Side-chain edits to a minibinder against a calponin-homology domain

The site on this calponin-homology (CH) domain-containing protein posed a problem of mixed chemistry: aromatic and aliphatic side chains lay among charged and polar ones, so a binder had to cover nonpolar surface while accommodating groups that normally face water.

Target sequence: MLLDWCRAKTRGYEHVDIQNFSSSWSDGMAFCALVHHFFPEAFDYSQLSPQDRRRNFEVAFSAAETHAECPQLLDVEDMVRMKEPDWKCVYTYIQEFYRCLVQKGLVKTKKS

Starting binder, 67 residues: SNAAEIVLIIKKLVHIVFIRMLRRIMKSKGKEGSPKLRKELIDQFVDIMLKLEELMEELGVDFDDDN

In silico complex, binder last:
């Protein structure tokens, strides 16, 4: 469910093809695309590059904290150091991002 | 069904409590770089959340609507 939600929200974003909560998030572009979908004025997605992993994590986490009030639960240096992130860490972050969006009324749930 | 609603409430509370604990660990200078505790909390959070999602599916699939 959460994974399908991520795929739906990032449809059409260049460099992003979300298939899991690990390798699909390793270059930071998936985080950027997901955050940009909800906050397109926060940054210019077209200026990002998959090669600039540190910048991608910084841009995404900062924008999510500023605009969704989503705490930065993932450390940029940890993400950059790892070849691919721990899927449980990514899952936890995206769950919190989802909750923050629901709380702001940017995502609708079918049950109250 | 009341069971499904109760489980959803529990899931929401578990989510809030675990995120609060994670935020405290990341903000605490005395626990800065306590990656073992952070990892253990993340592991427990994910395990519990997935089990609750499975239970929600079973309760919805058990079909309160018939029969």
């Amino acid at each position: 469910m959460l994974l399908d939600w991520c795929r739906a929200k990032t449809r059409g974003y260049e460099h992003v093809d979300i298939q899991n909560f690990s390798s699909s998030w390793s270059d930071g572009m998936a985080f950027c695309a997901l955050v940009h979908h909800f906050f397109p004025e926060a940054f210019d997605y077209s200026q990002l590059s998959p090669q600039d992993r540190r910048r991608n994590f910084e841009v995404a986490f900062s924008a999510a904290e500023t605009h969704a009030e989503c705490p930065q639960l993932l450390d940029v240096e940890d993400m950059v150091r790892m070849k691919e992130p721990d899927w449980k860490c990514v899952y936890t972050y995206i769950q919190e991002f989802y909750r923050c969006l629901v709380q702001k009324g940017l995502v609708k749930t079918k049950k109250s | 069904s009341n069971a499904a609603e109760i489980v959803l409430i529990i899931k929401k509370l578990v989510h809030i409590v675990f995120i609060r604990m994670l935020r405290r660990i990341m903000k605490s200078k005395g626990k800065e770089g306590s990656p073992k505790l952070r990892k253990e909390l993340i592991d427990q959070f994910v395990d519990i959340m997935l089990k609750l999602e499975e239970l929600m599916e079973e309760l919805g699939v058990d079909f309160d609507d018939d029969n």

The binder initially laid two helices across the site, the first near target Pro71, Leu73, Glu96 and Arg99, and the second mainly along target Asp86 to Gln95. All structures and binding changes were computed by a predictive model, not measured. Each variant was compared with the parent sequence, meaning the best design up to that point, and all edits were to the binder.

1. Isoleucine 19, a first-helix residue that rested against target Glu96, was changed to leucine. The edit was a predicted loss for binding and was dropped. Leucine still touched Glu96, while binder Ile42 lost target Cys89 and new contacts formed with the target's C-terminal tail. These mixed changes did not readily explain the result, although the position may prefer a side chain branched at the β-carbon.

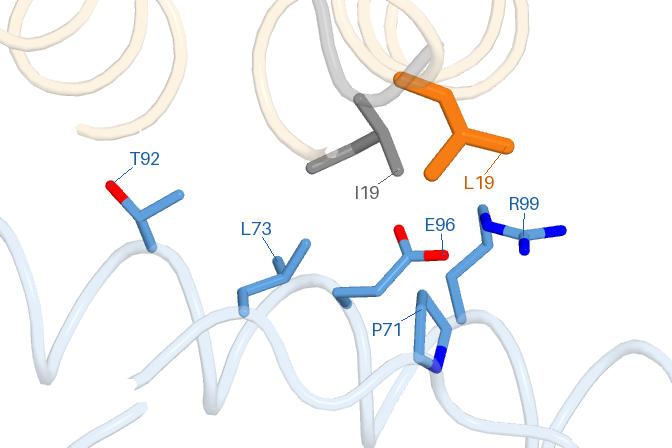
Isoleucine 19 (gray) to leucine (orange), with target Pro71, Leu73, Thr92, Glu96 and Arg99 in blue. These views use one predicted model apiece and draw its polar contacts as dashes; the description keeps to bonds found in a majority of the models.

2. This variant combined arginine 23 to glutamate, aspartate 43 to glutamate and phenylalanine 45 to leucine. The arginine had touched target Pro71, the aspartate had paired with Lys88, and the ring had covered Thr92 and Gln95. Together the edits sharply lowered predicted affinity. Binder Glu23 kept its contact, but Glu43 lost the salt bridge and approached the like-charged target Asp86, while binder Leu45 only grazed target Thr92. Repulsion and lost packing could both have contributed.

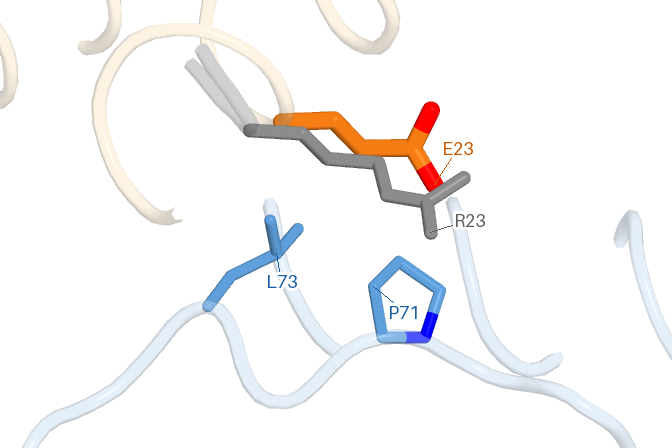
Arginine 23 to glutamate, beside target Pro71 and Leu73.

3. Leucine 50, which lay against target Trp87 and Tyr91 from the second helix, was changed to isoleucine. The variant was predicted to bind about as strongly as the parent sequence, which was retained. Isoleucine touched only Trp87, suggesting some latitude in how this aromatic patch was covered.

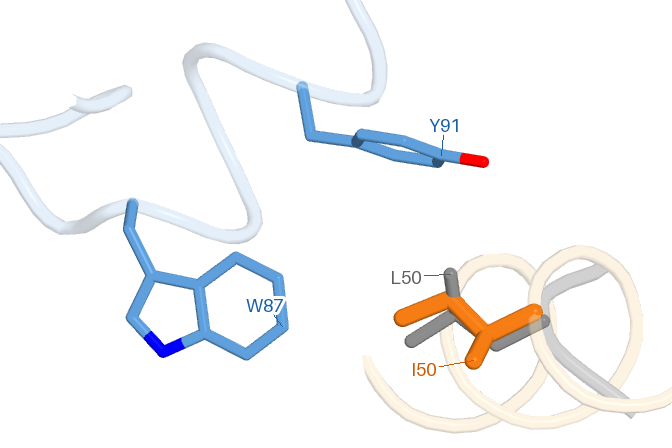
Leucine 50 to isoleucine, beside target Trp87 and Tyr91.

4. Leucine 22, in marginal contact with target Leu73 and Thr92, was changed to lysine. The resulting modelled affinity probably trailed that of the parent sequence. Lysine met target Leu73 and formed a salt bridge with Glu96, but also approached the positive Arg99. The binder shifted, and its His15, Ile19 and Arg23 each lost an interaction, which may have outweighed the new ion pair.

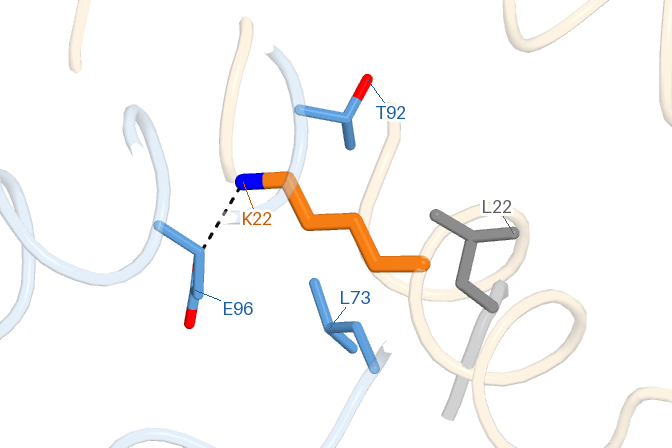
Leucine 22 to lysine, with target Leu73, Thr92 and Glu96.

5. The edits were isoleucine 19 to valine, aspartate 43 to glutamate and leucine 50 to histidine. The old residues had engaged target Glu96, Lys88 and the Trp87–Tyr91 pair, respectively. The combination proved highly unfavorable for predicted binding. The binder could not be placed reliably on the target, so no contacts explained the loss and no single edit could be blamed.

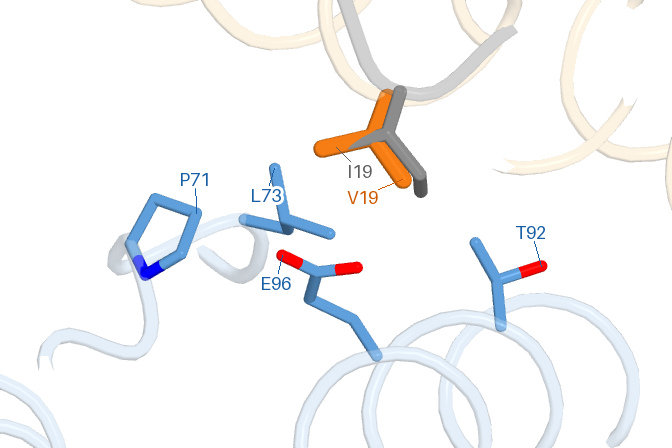
Isoleucine 19 to valine, with target Pro71, Leu73, Thr92 and Glu96.

6. This variant carried isoleucine 19 to aspartate, isoleucine 42 to leucine and valine 46 to glutamine. The first position had touched target Glu96, the second Lys88 and Cys89, and the third Trp87, Lys88 and Tyr91. In short, much worse binding was expected. No dependable bound structure emerged. An acid beside target Glu96 and a polar amide against the aromatic patch were plausible liabilities, but neither was tested alone.

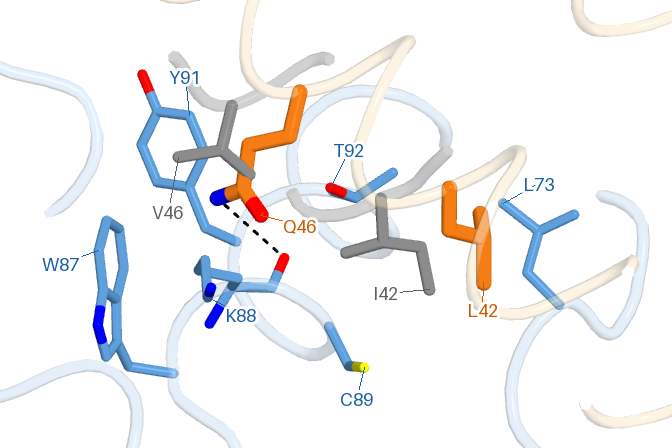
Valine 46 to glutamine and isoleucine 42 to leucine, with target Leu73, Trp87, Lys88, Cys89, Tyr91 and Thr92.

7. Leucine 8 to alanine was combined with arginine 38 to histidine and phenylalanine 45 to tryptophan. The leucine had lacked a consistent partner, the arginine had hydrogen-bonded to the backbone of target Leu73, and the phenylalanine had covered Thr92 and Gln95. The set was a large computed loss for binding. The binder's placement became uncertain, leaving the cause unresolved.

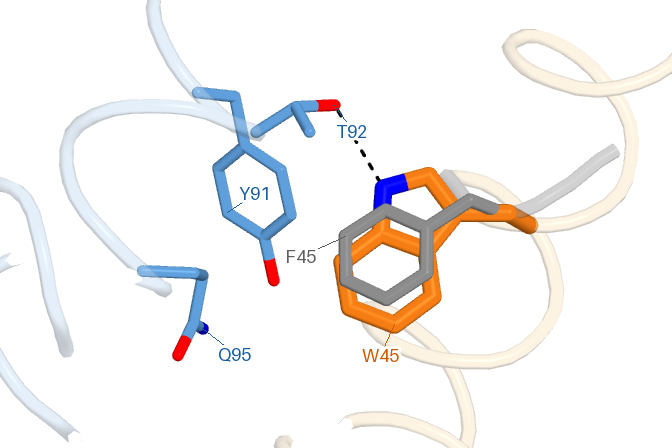
Phenylalanine 45 to tryptophan, with target Tyr91, Thr92 and Gln95.

8. The edits were isoleucine 25 to alanine, lysine 39 to arginine and, in the binder's C-terminal loop, phenylalanine 63 to tyrosine. Only the lysine had held a stable contact, a salt bridge to target Asp86. These edits raised predicted affinity, and the variant became the parent sequence. Arginine preserved the bridge and alanine found no regular partner. Tyrosine settled against target Met1, Leu2, Trp5 and Tyr98 and hydrogen-bonded to Gln95. Binder Glu5 and Leu8 engaged the target's tail, and binder Lys11 gained a hydrogen bond to target Gln95 as binder Glu53 lost one. Anchoring of the loop offered a likely explanation, though the tyrosine edit was not isolated.

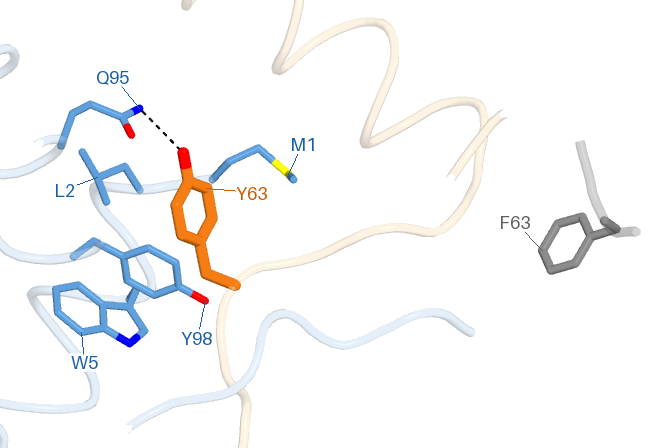
Phenylalanine 63 to tyrosine, with the old binder superposed on the new pose, among target Met1, Leu2, Trp5, Gln95 and Tyr98.

9. Phenylalanine 45, still lying over target Thr92 and Gln95, was changed to tryptophan on its own. The variant was predicted to bind far more weakly than the parent sequence. Tryptophan kept both contacts and even hydrogen-bonded to Thr92, but binder Ile19, Ile42 and Asp62 lost packing, and binder Arg39 neared the like-charged target Lys88. The larger ring may have disturbed the surrounding fit.

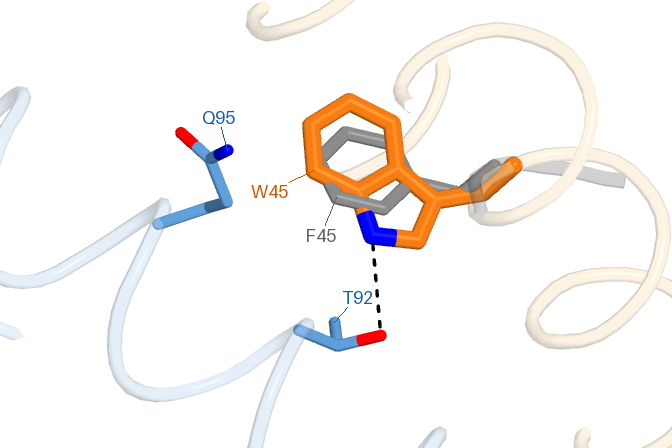
Phenylalanine 45 to tryptophan, beside target Thr92 and Gln95.

10. Aspartate 62, which touched target Met1 and shared a backbone hydrogen bond with Lys110, was changed to glutamate. The computed affinity roughly equalled that of the parent sequence, and the edit was not kept. Glutamate preserved the backbone bond and exchanged Met1 for packing and a hydrogen bond with target Ser112. Such tolerance was consistent with a position held chiefly through its main chain.

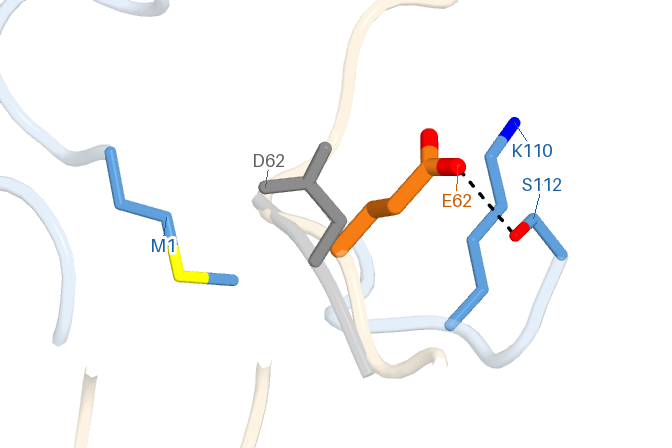
Aspartate 62 to glutamate, with target Met1, Lys110 and Ser112.

11. This variant combined histidine 15 to glutamine, glycine 60 to asparagine and tyrosine 63 to methionine. The histidine had touched target Gln95 and Arg99 and hydrogen-bonded to Glu96, the glycine had bonded to Ser112, and the tyrosine had occupied the patch around Trp5. The set was judged neutral for predicted binding and was not adopted. Glutamine stayed against target Gln95 and Arg99, bonding to the backbone of the former, while asparagine merely brushed the tail. Methionine retained target Met1, Leu2 and Tyr98, suggesting that a flexible nonpolar side chain could also serve there.

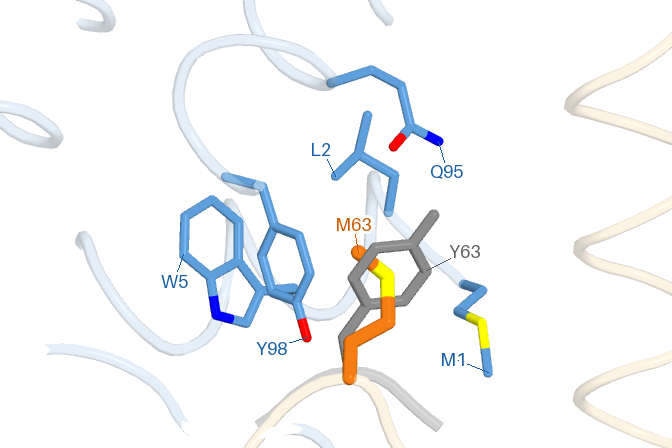
Tyrosine 63 to methionine, among target Met1, Leu2, Trp5, Gln95 and Tyr98.

12. Phenylalanine 45, the partner of target Thr92 and Gln95, was changed to threonine. The prediction, in brief, was much worse binding. Threonine made no lasting contact, binder Arg38 lost its bond to the target backbone, and binder Ile42 left target Cys89. The small polar side chain was probably unable to span the space that the ring had filled.

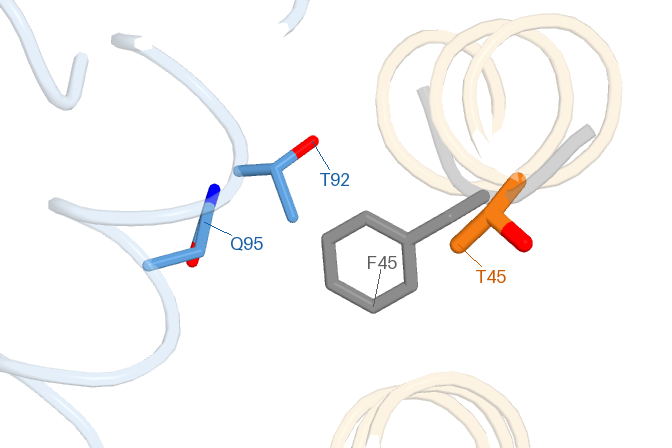
Phenylalanine 45 to threonine, beside target Thr92 and Gln95.

13. The edits were aspartate 43 to tyrosine, valine 46 to tryptophan and tyrosine 63 to isoleucine. The aspartate had paired with target Lys88, the valine had sat among Trp87, Lys88 and Tyr91, and the tyrosine had covered the Trp5 patch. The result was a heavy predicted loss for binding, with no trustworthy model of the complex. Removal of the salt bridge and crowding at binder position 46 were possible causes.

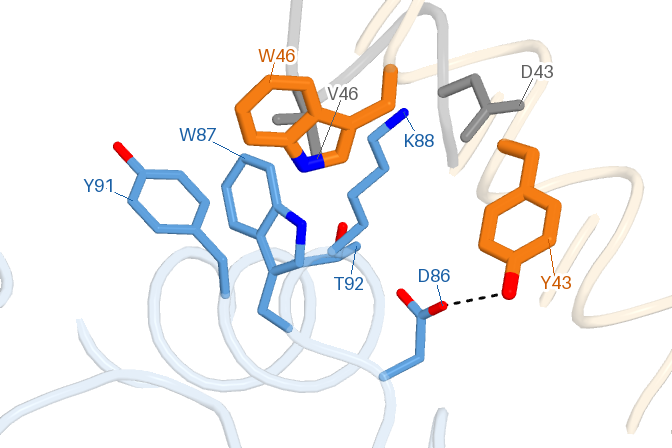
Valine 46 to tryptophan and aspartate 43 to tyrosine, with target Asp86, Trp87, Lys88, Tyr91 and Thr92.

14. Glutamate 5 to lysine was combined with isoleucine 19 to arginine and aspartate 43 to glutamate. The two acids had paired with target Lys111 and Lys88, respectively, and the isoleucine had touched Leu73 and Glu96. The edits greatly lowered modelled affinity. Both original salt bridges disappeared, and although arginine formed one with target Glu96, it left Leu73 and approached Arg99. As in variant 4, the neighboring positive charge may have offset the benefit of pairing with Glu96.

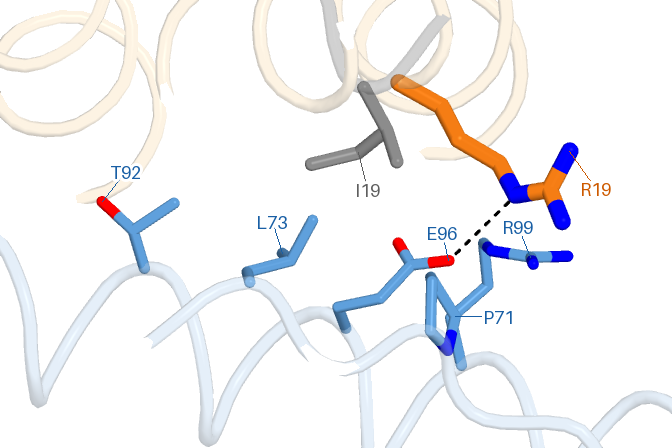
Isoleucine 19 to arginine, with target Pro71, Leu73, Thr92, Glu96 and Arg99.

15. Histidine 15, which lay against target Gln95 and Arg99 and hydrogen-bonded to Glu96, was changed to isoleucine. The variant was predicted to bind more strongly than the parent sequence and replaced it. Isoleucine packed against target Glu96 and Arg99, and binder Ile16 also reached that arginine. Covering the aliphatic portions of these charged side chains was apparently worth more than the hydrogen bonds lost by binder residues 11 and 15.

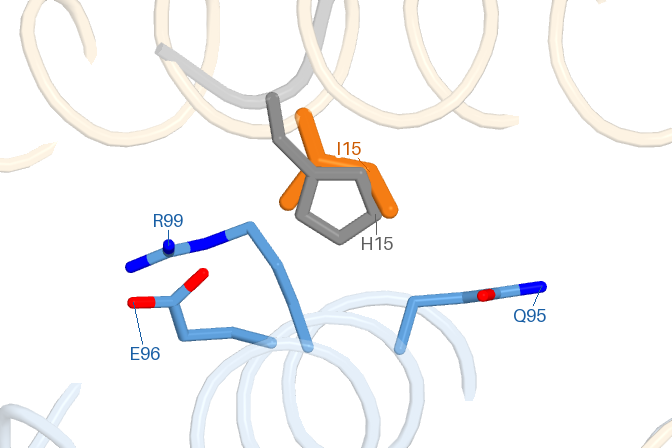
Histidine 15 to isoleucine, with target Gln95, Glu96 and Arg99.

16. This variant carried phenylalanine 45 to tyrosine, aspartate 66 to glycine and asparagine 67 to isoleucine. The ring had covered target Thr92 and Gln95, whereas the two terminal residues had only skimmed target Lys9. The combination was strongly unfavorable for computed binding. Tyrosine kept Thr92 but lost Gln95, the terminal residues remained peripheral, and binder Asp64 and Asp65 lost packing against the target's tail. A poorly accommodated hydroxyl would fit the sensitivity of position 45, although the terminal edits could have contributed.

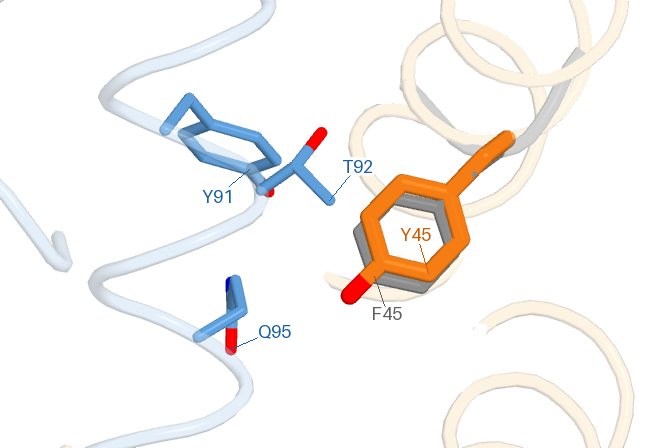
Phenylalanine 45 to tyrosine, with target Tyr91, Thr92 and Gln95.

17. The edits were isoleucine 19 to valine, glutamate 57 to proline and valine 61 to isoleucine. The first position had touched target Leu73 and Glu96, the second had grazed Met1, and the third had grazed Met1, Thr109 and Lys110. In sum, better binding was expected, and the variant became the parent sequence. Binder Val19 kept both partners, Pro57 settled against target Met1, and binder Ile61 stayed marginal. Binder Ile42 and Phe45 gained target Cys89 and Tyr91, respectively, while a few contacts elsewhere lapsed. The second helix may have seated better, but credit could not be divided among the edits.

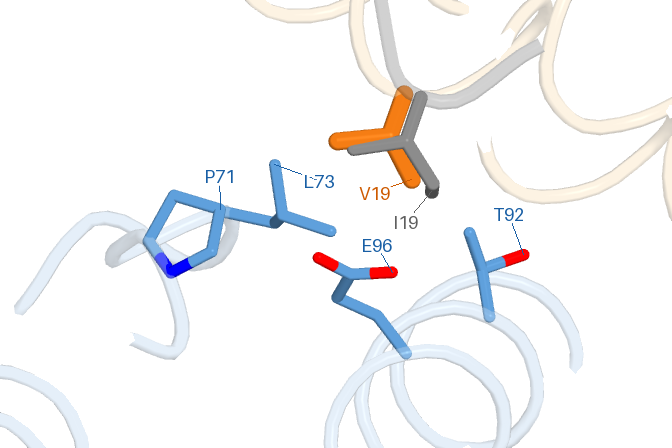
Isoleucine 19 to valine, with target Pro71, Leu73, Thr92 and Glu96.

18. Lysine 12 to aspartate was combined with aspartate 62 to glutamate and aspartate 65 to glutamate. The lysine had scarcely reached target Arg99, and the aspartates had held target Lys110 through a backbone bond and a salt bridge, respectively. Predicted affinity approximately matched that of the parent sequence, which was retained. Binder Asp12 met target Arg99, and binder Glu62 kept the backbone bond. Binder Glu65 traded the salt bridge for packing against target Trp5, Ala8 and the like-charged Asp4, so gains and costs may have cancelled.

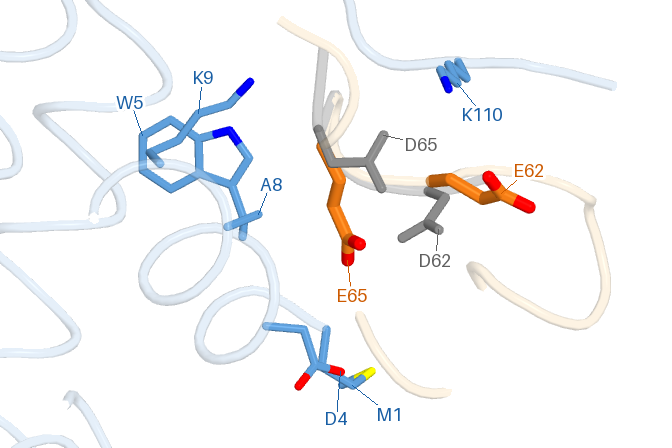
Aspartate 65 to glutamate and aspartate 62 to glutamate, with target Met1, Asp4, Trp5, Ala8, Lys9 and Lys110.

The best design overall was variant 17, which had a confidently modelled interface and was predicted to bind far better than the starting binder. It carried Ala25, Arg39 and Tyr63 from variant 8, Ile15 from variant 15, and its own Val19, Pro57 and Ile61.

Final sequence: SNAAEIVLIIKKLVIIVFVRMLRRAMKSKGKEGSPKLRRELIDQFVDIMLKLEELMPELGIDYDDDN

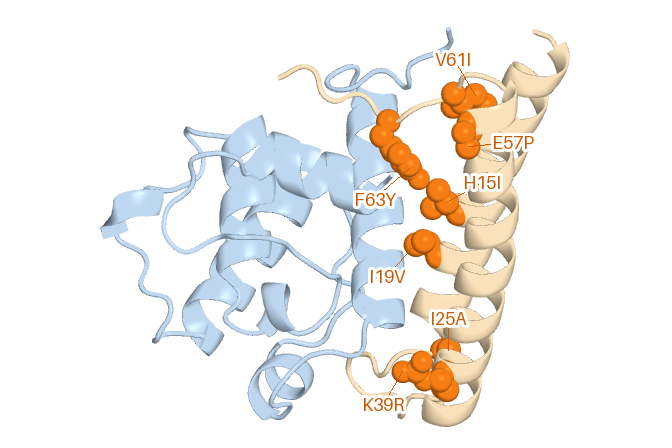
The whole final complex, with the target pale blue, the binder pale orange and side chains that differ from the start as orange spheres.

Against this target, the predictions favored phenylalanine at binder position 45, over target Tyr91, Thr92 and Gln95. Tryptophan and threonine were each highly detrimental alone, and leucine and tyrosine appeared only in combinations that fared far worse. Around that ring, the favored designs kept moderately sized nonpolar residues at binder positions 42, 46, 49 and 50. They also kept binder Arg38 bonded to the backbone of target Leu73, a positive residue at position 39 facing target Asp86, and aspartate at position 43 facing target Lys88.

On the binder's first helix, the predictions favored β-branched nonpolar side chains, isoleucine at position 15 and valine or isoleucine at 19, even against a charged surface. In the loop, they favored covering target Met1, Leu2 and Tyr98 from position 63, with tyrosine or apparently methionine, and accepted either acid at 62. They argued against leucine at 19 and, more tentatively, against placing charge at 19 or 22, near the target's Glu96–Arg99 pair. Replacing binder Asp43 or putting a polar or bulky residue at 46 also appeared best avoided, although those edits were seen only in combinations.